The target is the bleomycin resistance protein from a Chloroflexota bacterium.

Target sequence: MSLLAGGLHHLSIRTTDLGRAKRFYTDTLGFQLVRERDGAVLLNAHGTLFGVLGAAPETSPEDRFDPFRVGLDHLALAVANAESLHELKQQLDAAGVRNNGVEDDTLTGARYIAFYDPARPREQKTPLGDQ

Starting minibinder sequence: QSFSAASRRGRIIIVPVLEDNPDTPMGKALAVLRRARENPEEVEEEEVREAEEVVAAFIFGITDRLNR

Co-folded model of the target and the binder:
Amino acid sequence: MSLLAGGLHHLSIRTTDLGRAKRFYTDTLGFQLVRERDGAVLLNAHGTLFGVLGAAPETSPEDRFDPFRVGLDHLALAVANAESLHELKQQLDAAGVRNNGVEDDTLTGARYIAFYDPARPREQKTPLGDQ
Amino acid sequence: QSFSAASRRGRIIIVPVLEDNPDTPMGKALAVLRRARENPEEVEEEEVREAEEVVAAFIFGITDRLNR
Repeated sequence: MSLLAGGLHHLSIRTTDLGRAKRFYTDTLGFQLVRERDGAVLLNAHGTLFGVLGAAPETSPEDRFDPFRVGLDHLALAVANAESLHELKQQLDAAGVRNNGVEDDTLTGARYIAFYDPARPREQKTPLGDQ
Repeated sequence: QSFSAASRRGRIIIVPVLEDNPDTPMGKALAVLRRARENPEEVEEEEVREAEEVVAAFIFGITDRLNR
């Protein structure tokens, strides 16, 4: 007999730029804001609760996401159909979110867009433009 | 398009609920799973298992794509 009831109750992620992440999930992805407090927002992603937290004060300013550390590998979110996926591509570009466009998984034909959690870029500087 | 060594590789993917390309394995699989949910007596158990294998292949395979 399983003691667990139902599926995923909620998921929470952290981000280095909570304001940008909040705008992304609400304005670009259309999730509804449920509650906001200093340092955190709770969103409703079509019936799934989704929390976004800013970085903890103890987090090193040099801390970086590393996909090879043990933890969450990725999060998959859904849109209604492929038309919405192409529309999302346009909105991601307008919001400055780097992505490789709509990709096709060659094995299954599944379509998707992959991107980073919205945060400030940390690229090597050009000679002319960065502070 | 250089990314830094501390890059934020795509920790998020967006997928559609696929109904609009029935010619792909995923499109067919999702149609079977939808029919099984809506009219379970009209879908054989083997069809459901085959559809689930396609979904699993995507979910397990996408990890490698995200890590490249």

Every structure and binding outcome here is computed rather than measured.

What would you expect the binder swap Asp20→Glu to do to the strength of binding, if anything?

Prediction: Probably nothing. The swap lengthens a loop side chain while keeping its negative charge. Neither the starting design nor this candidate can be placed reliably on the target, and the start remains the best design so far.

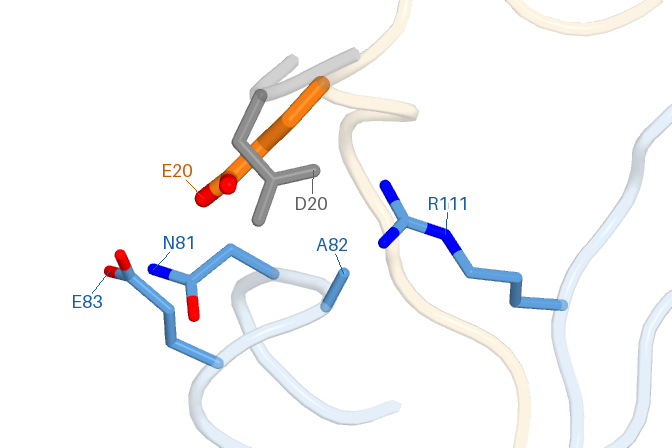
Binder Asp20→Glu, with the old side chain gray, the new one orange, and target Asn81, Ala82, Glu83 and Arg111 blue. Each close-up shows one of several predicted models, with close polar atoms joined by dashes; only those that persist from model to model count as bonds in the text.

In which direction does affinity move with Pro25→Ala in the binder?

Prediction: Nowhere; it stays about level. Alanine frees the backbone from proline's ring in the first helix, but no dependable binding arrangement emerges. Proline stays.

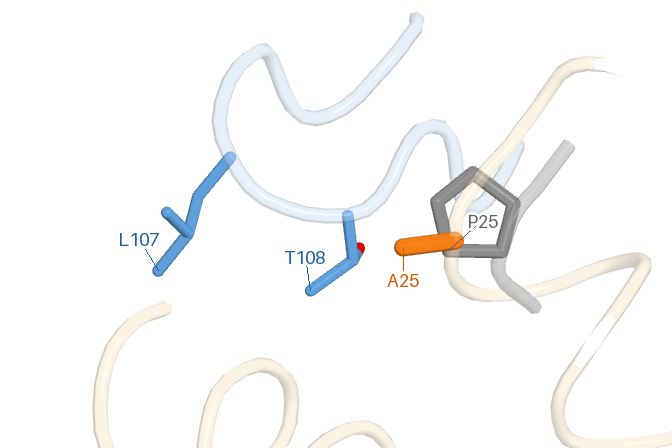
Binder Pro25→Ala, with target Leu107 and Thr108.

What's the verdict on the binder swap Ala6→Gln?

Prediction: Neutral, with binding essentially unchanged. Glutamine gives this loop a side chain able to form hydrogen bonds, yet the binder's placement remains uncertain, and the swap is dropped.

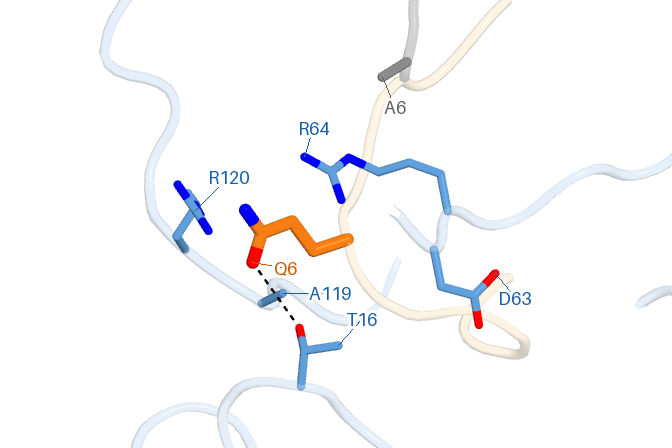
Binder Ala6→Gln, with the old binder overlaid on the new pose and target Asp63, Arg64 and Ala119 shown.

Does binding rise after Ile14→Val/Ala57→Glu in the binder?

Prediction: No, it stays flat. This candidate does take up a defined position. Val14, in the binder's strand, rests against target Leu77, Ala78, Val79, Leu85, Leu88 and Phe115, and pairs its backbone with target Ile113. Glu57, in the binder's second helix, touches target Leu107 and Thr108. These contacts do not explain the lack of improvement, and neither swap is kept.

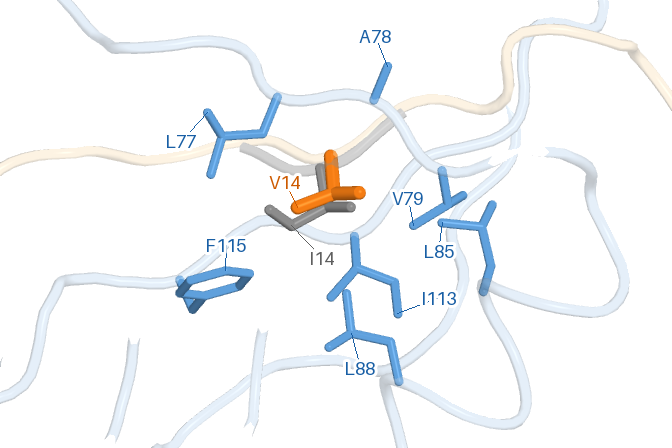
Binder Ile14→Val, with target Leu77, Val79, Leu85, Leu88 and Phe115.

What is the net effect on binding when the best design so far receives Arg8→Ser/Arg65→Phe?

Prediction: No net effect. The binder sheds positive charge from a loop and its second helix without finding a clear docking position. Both arginines stay.

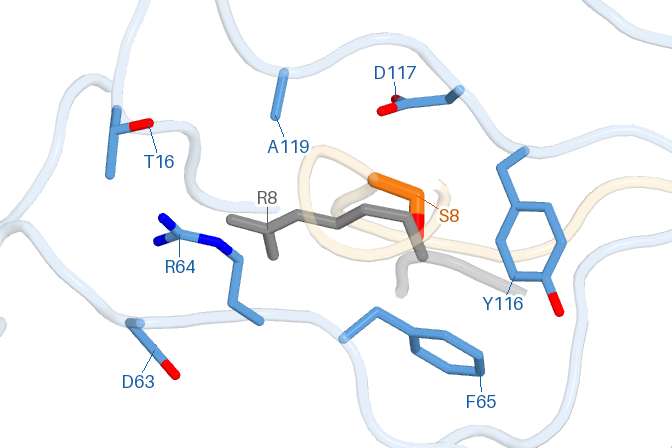
Binder Arg8→Ser, with target Arg64, Phe65 and Tyr116.

Up, down or flat: how does the binder swap Arg8→Lys affect binding?

Prediction: Flat. Lysine preserves the loop's positive charge on a smaller end group. There are no trustworthy contacts to compare, and the swap is set aside.

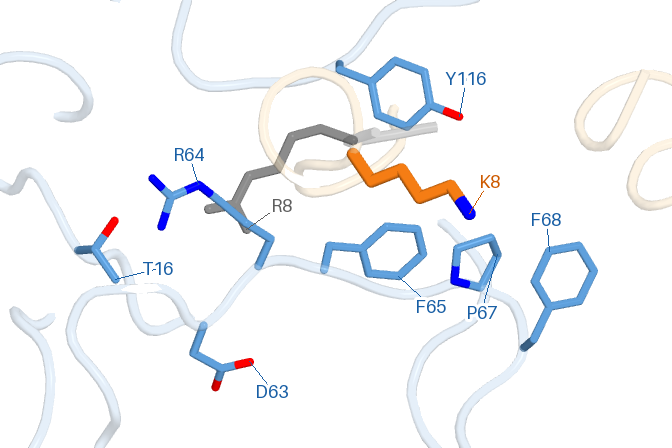
Binder Arg8→Lys, with target Asp63, Arg64 and Phe65.

What would you expect Arg8→Phe in the binder to do to binding strength?

Prediction: Probably nothing. An aromatic ring here leaves the docking unresolved, just as serine and lysine do. The starting design stands.

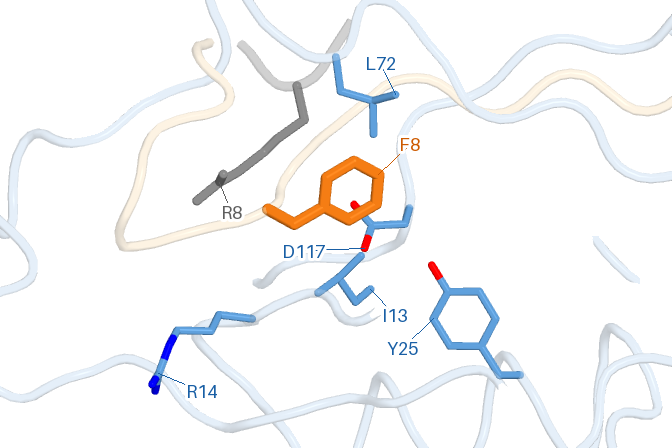
Binder Arg8→Phe, with the old binder overlaid on the new pose and target Ile13, Tyr25 and Leu72 shown.

Which way does affinity move with Ala6→Asp/Pro25→Gln in the binder?

Prediction: It stays put. An acid in the loop and an amide in the first helix make the binder more polar but yield no convincing interface. Neither is carried forward.

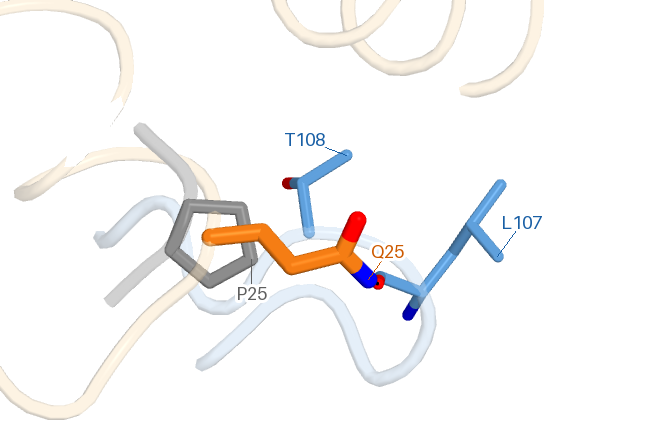
Binder Pro25→Gln, with target Leu107 and Thr108.

What's the verdict on the binder swaps Ile13→Arg/Val17→Ala?

Prediction: Neutral; binding is about the same. A hydrophobic strand residue becomes charged and a loop residue shrinks. The fit to the target is uncertain before and after, and both swaps are dropped.

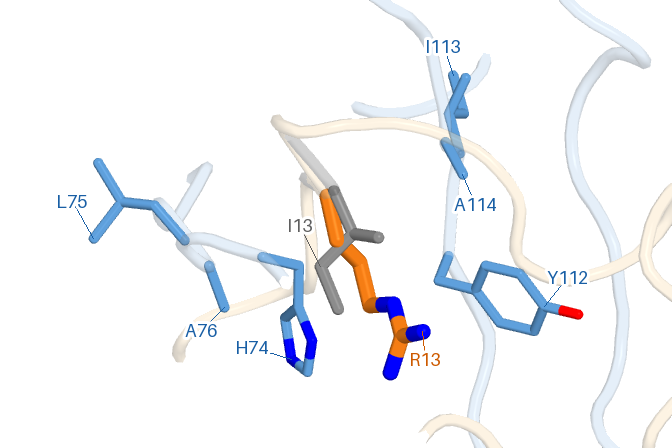
Binder Ile13→Arg, with target His74, Ala76 and Ala114.

Does binding rise after Ser2→Asn in the binder?

Prediction: No, it stays flat. Exchanging small polar residues near the start of the chain does not settle where the binder sits. Serine stays.

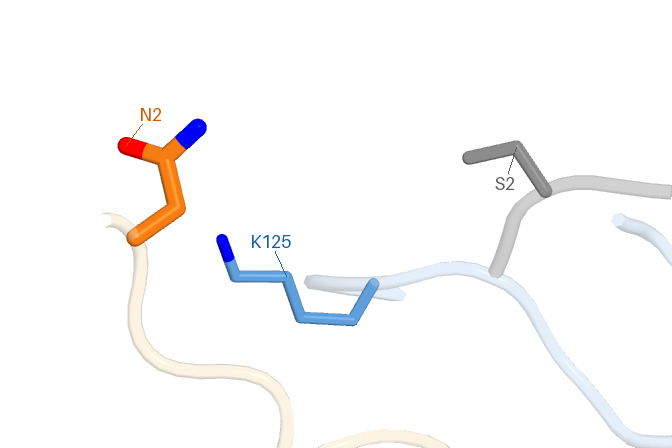
Binder Ser2→Asn, with the old binder overlaid on the new pose and target Lys125 shown.

What is the net effect on binding when the best design so far receives Arg9→Gly/Met26→Tyr?

Prediction: A large net gain. The binder goes from an uncertain placement to a defined interface. In its strand, Gly9 makes a backbone hydrogen bond with target Asp117. In its first helix, Tyr26 lies against target Thr108 and Ala110 and bonds backbone to backbone with that threonine.

Removing the long arginine may let the strand approach closely, while the tyrosine ring may offer a broad surface to small target side chains. Because the swaps arrive together, neither can take the credit alone. This candidate becomes the best design so far.

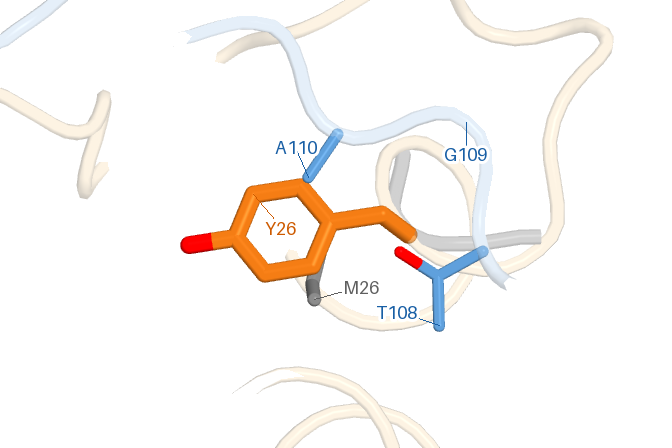
Binder Met26→Tyr, with target Thr108, Gly109 and Ala110.

Up, down or flat: how does the binder swap Asn21→Ser affect binding?

Prediction: Down. Both versions of this loop residue only graze target Arg111, and binder Pro16 even gains contact with target Leu85. The contacts do not account for the loss; perhaps asparagine better supports the loop's shape. Asparagine stays.

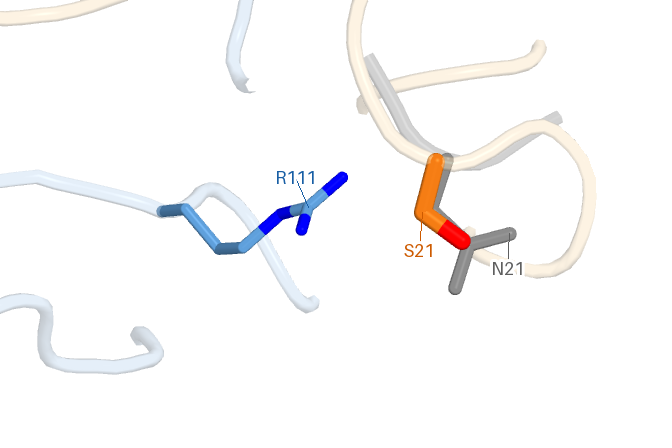
Binder Asn21→Ser, with target Arg111.

What would you expect Phe58→Glu in the binder to do to binding strength?

Prediction: Probably weaken it greatly. From the binder's second helix, phenylalanine covers target Asp105, Thr108 and Ala110. With glutamate, the binder no longer docks reliably. A likely reason is that the swap removes the ring's packing surface and brings negative charge toward target Asp105. It is rejected.

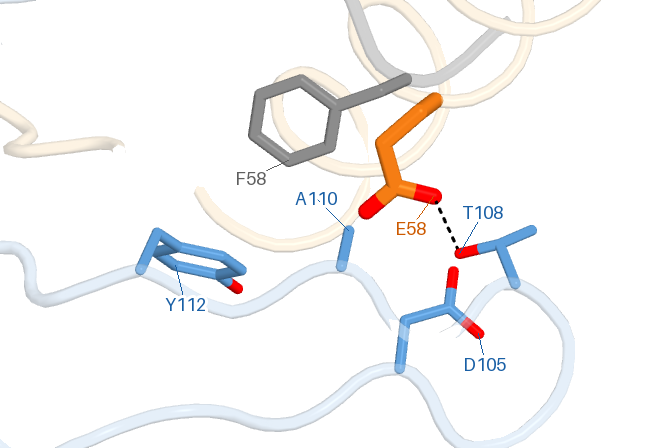
Binder Phe58→Glu, with target Asp105, Thr108, Ala110 and Tyr112.

In which direction does affinity move with Gly10→Leu in the binder?

Prediction: Upward. Glycine at this strand position offers only a backbone hydrogen bond to target Asp117. Leucine keeps that bond and reaches target Phe65, Leu72 and Leu75, so covering this hydrophobic patch plausibly explains the gain. Elsewhere, binder Arg11 picks up target Pro67, while binder Ile12 loses contact with target Asp117 and binder Thr63 loses its hydrogen bond to target Asp73. The swap joins the best design so far.

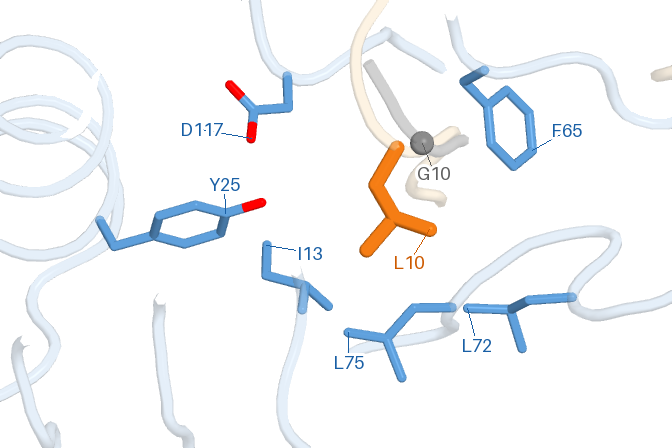
Binder Gly10→Leu, with target Phe65, Leu72, Leu75 and Asp117.

What's the verdict on the binder swap Asn21→Lys?

Prediction: Unfavorable, with much weaker binding. Where asparagine hardly meets target Arg111, lysine presses against it, bringing positive charges together. Binder Val17 and Leu18 lose their packing against target Ala78 and Ala80, respectively, and new contacts from binder Leu10 and Phe58 do not compensate. Since neutral serine also does worse here, the loop may depend on asparagine itself, with repulsion adding to lysine's cost. The swap is discarded.

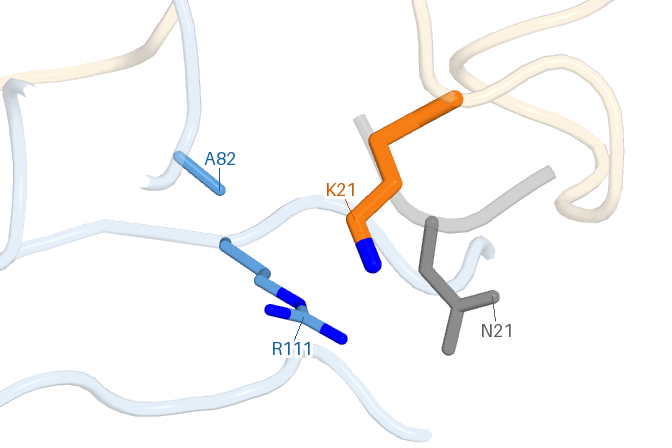
Binder Asn21→Lys, with target Ala82 and Arg111.

Does binding rise after Ser7→Glu/Asn21→Lys in the binder?

Prediction: No, it falls sharply. The binder's loop residue Ser7 only brushes target Pro118 and Ala119, whereas Glu7 forms a backbone hydrogen bond with target Ala119 and a salt bridge with target Arg122. Salt bridges also join binder Lys21 to target Asp104 and binder Arg65 to target Glu103.

However, the lysine again crowds target Arg111, binder Val17 leaves target Ala78, and binder Glu19 loses its backbone bond to target Ala80. Lysine alone causes a large predicted loss, so it is the likely culprit, and the added salt bridges do not rescue it. Neither swap is kept.

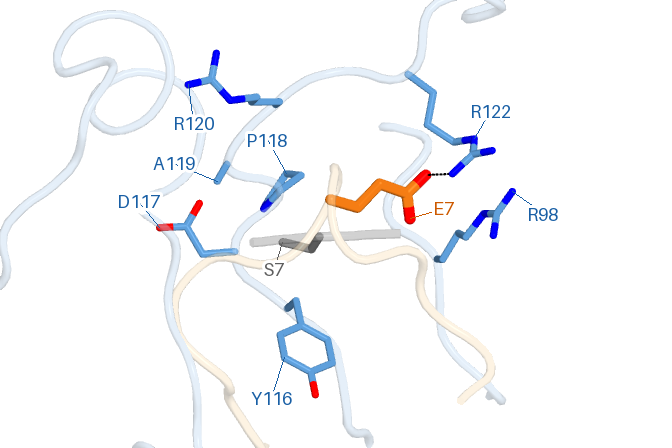
Binder Ser7→Glu, with target Pro118, Ala119 and Arg122.

What is the net effect on binding when the best design so far receives Val15→Ile?

Prediction: No net effect. Both residues make backbone hydrogen bonds with target Leu77 and Val79, and both have the branched shape that suits a strand. Binder Thr63 regains its bond to target Asp73 without evident benefit. This strand position seems to work mainly through its backbone, and valine stays.

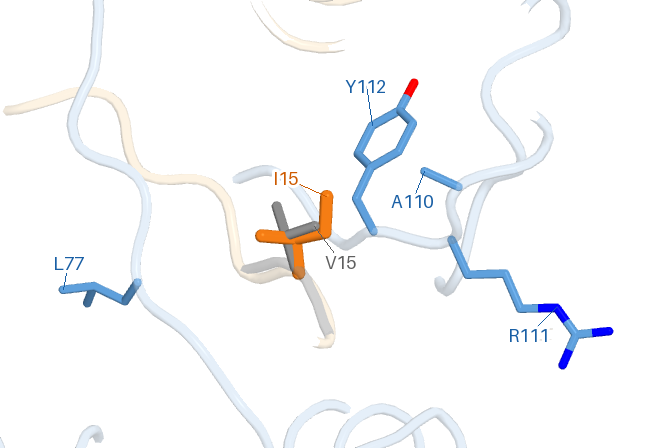
Binder Val15→Ile, with target Leu77, Ala110, Arg111 and Tyr112.

Up, down or flat: how does the binder swap Val17→Pro affect binding?

Prediction: Down, by a wide margin. Proline still touches target Ala78, but valine's backbone hydrogen bond to target Val79 is gone. Binder Leu18 and Glu19 also lose their backbone bonds to target Ala80. Proline has no amide hydrogen to donate and restricts backbone shape, which probably peels this loop away from the target. Valine stays.

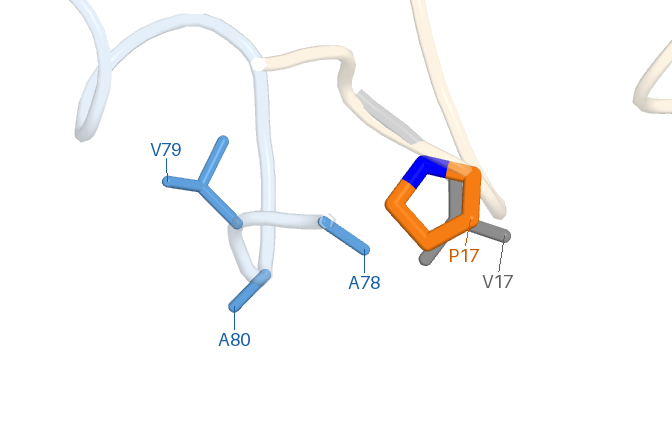
Binder Val17→Pro, with target Ala78, Val79 and Ala80.

What would you expect Ile62→Val in the binder to do to binding strength?

Prediction: Probably strengthen it. Either side chain meets target Tyr112 from the second helix. With valine, binder Phe58 also reaches that tyrosine, and binder Thr63 settles against target His74. Farther away, the backbone of binder Ala5 bonds to target Arg64, and binder Arg8 no longer sits close to that positive charge. The shorter side chain may let the helix seat more snugly. The swap is kept.

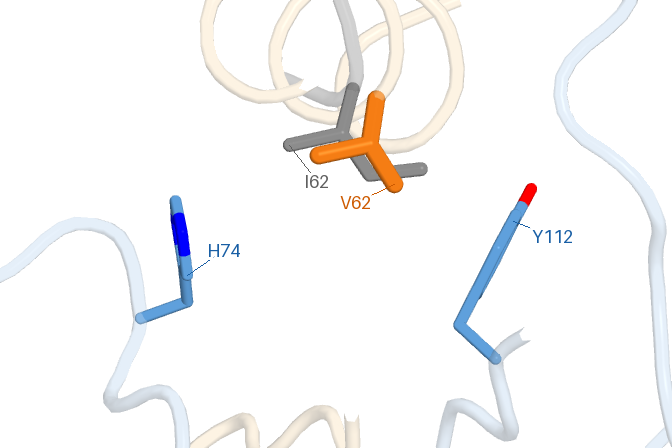
Binder Ile62→Val, with target His74 and Tyr112.

The best design overall carries Arg9→Gly/Gly10→Leu/Met26→Tyr/Ile62→Val and is predicted to bind far better than the start, through a confidently modelled interface.

Final sequence: QSFSAASRGLRIIIVPVLEDNPDTPYGKALAVLRRARENPEEVEEEEVREAEEVVAAFIFGVTDRLNR

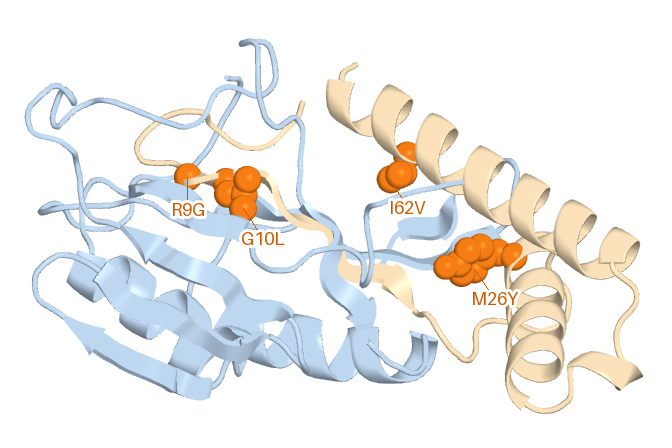
The final complex, with the target pale blue, the binder pale orange and the side chains that differ from the start as orange spheres.

Against this target, the predictions favor a binder strand, positions 9 to 16, that pairs its backbone with target Leu75, Leu77 and Val79 on one side and Ile113, Phe115 and Asp117 on the other. Leucine at binder position 10 suits the target's hydrophobic patch of Phe65, Leu72 and Leu75. Binder Ile12, Ile13 and Ile14 add nonpolar packing, and binder Arg11 forms a salt bridge with target Asp73, though no candidate isolates their contributions. Binder position 15 accepts valine or isoleucine.

In the helices, the predictions favor aromatic side chains at binder positions 26 and 58, facing target Thr108 and Ala110, although the tyrosine at 26 is supported only together with glycine at 9. At binder position 62, valine is preferred to isoleucine beside target Tyr112. The loop after the binder's strand does best with asparagine at 21 and a backbone free to bond with target Val79 and Ala80.

The binder swaps to avoid, by these predictions, are proline at 17, glutamate at 58, and serine or especially lysine at 21, next to target Arg111. Preserving backbone pairing and close nonpolar packing appears to matter more than adding salt bridges.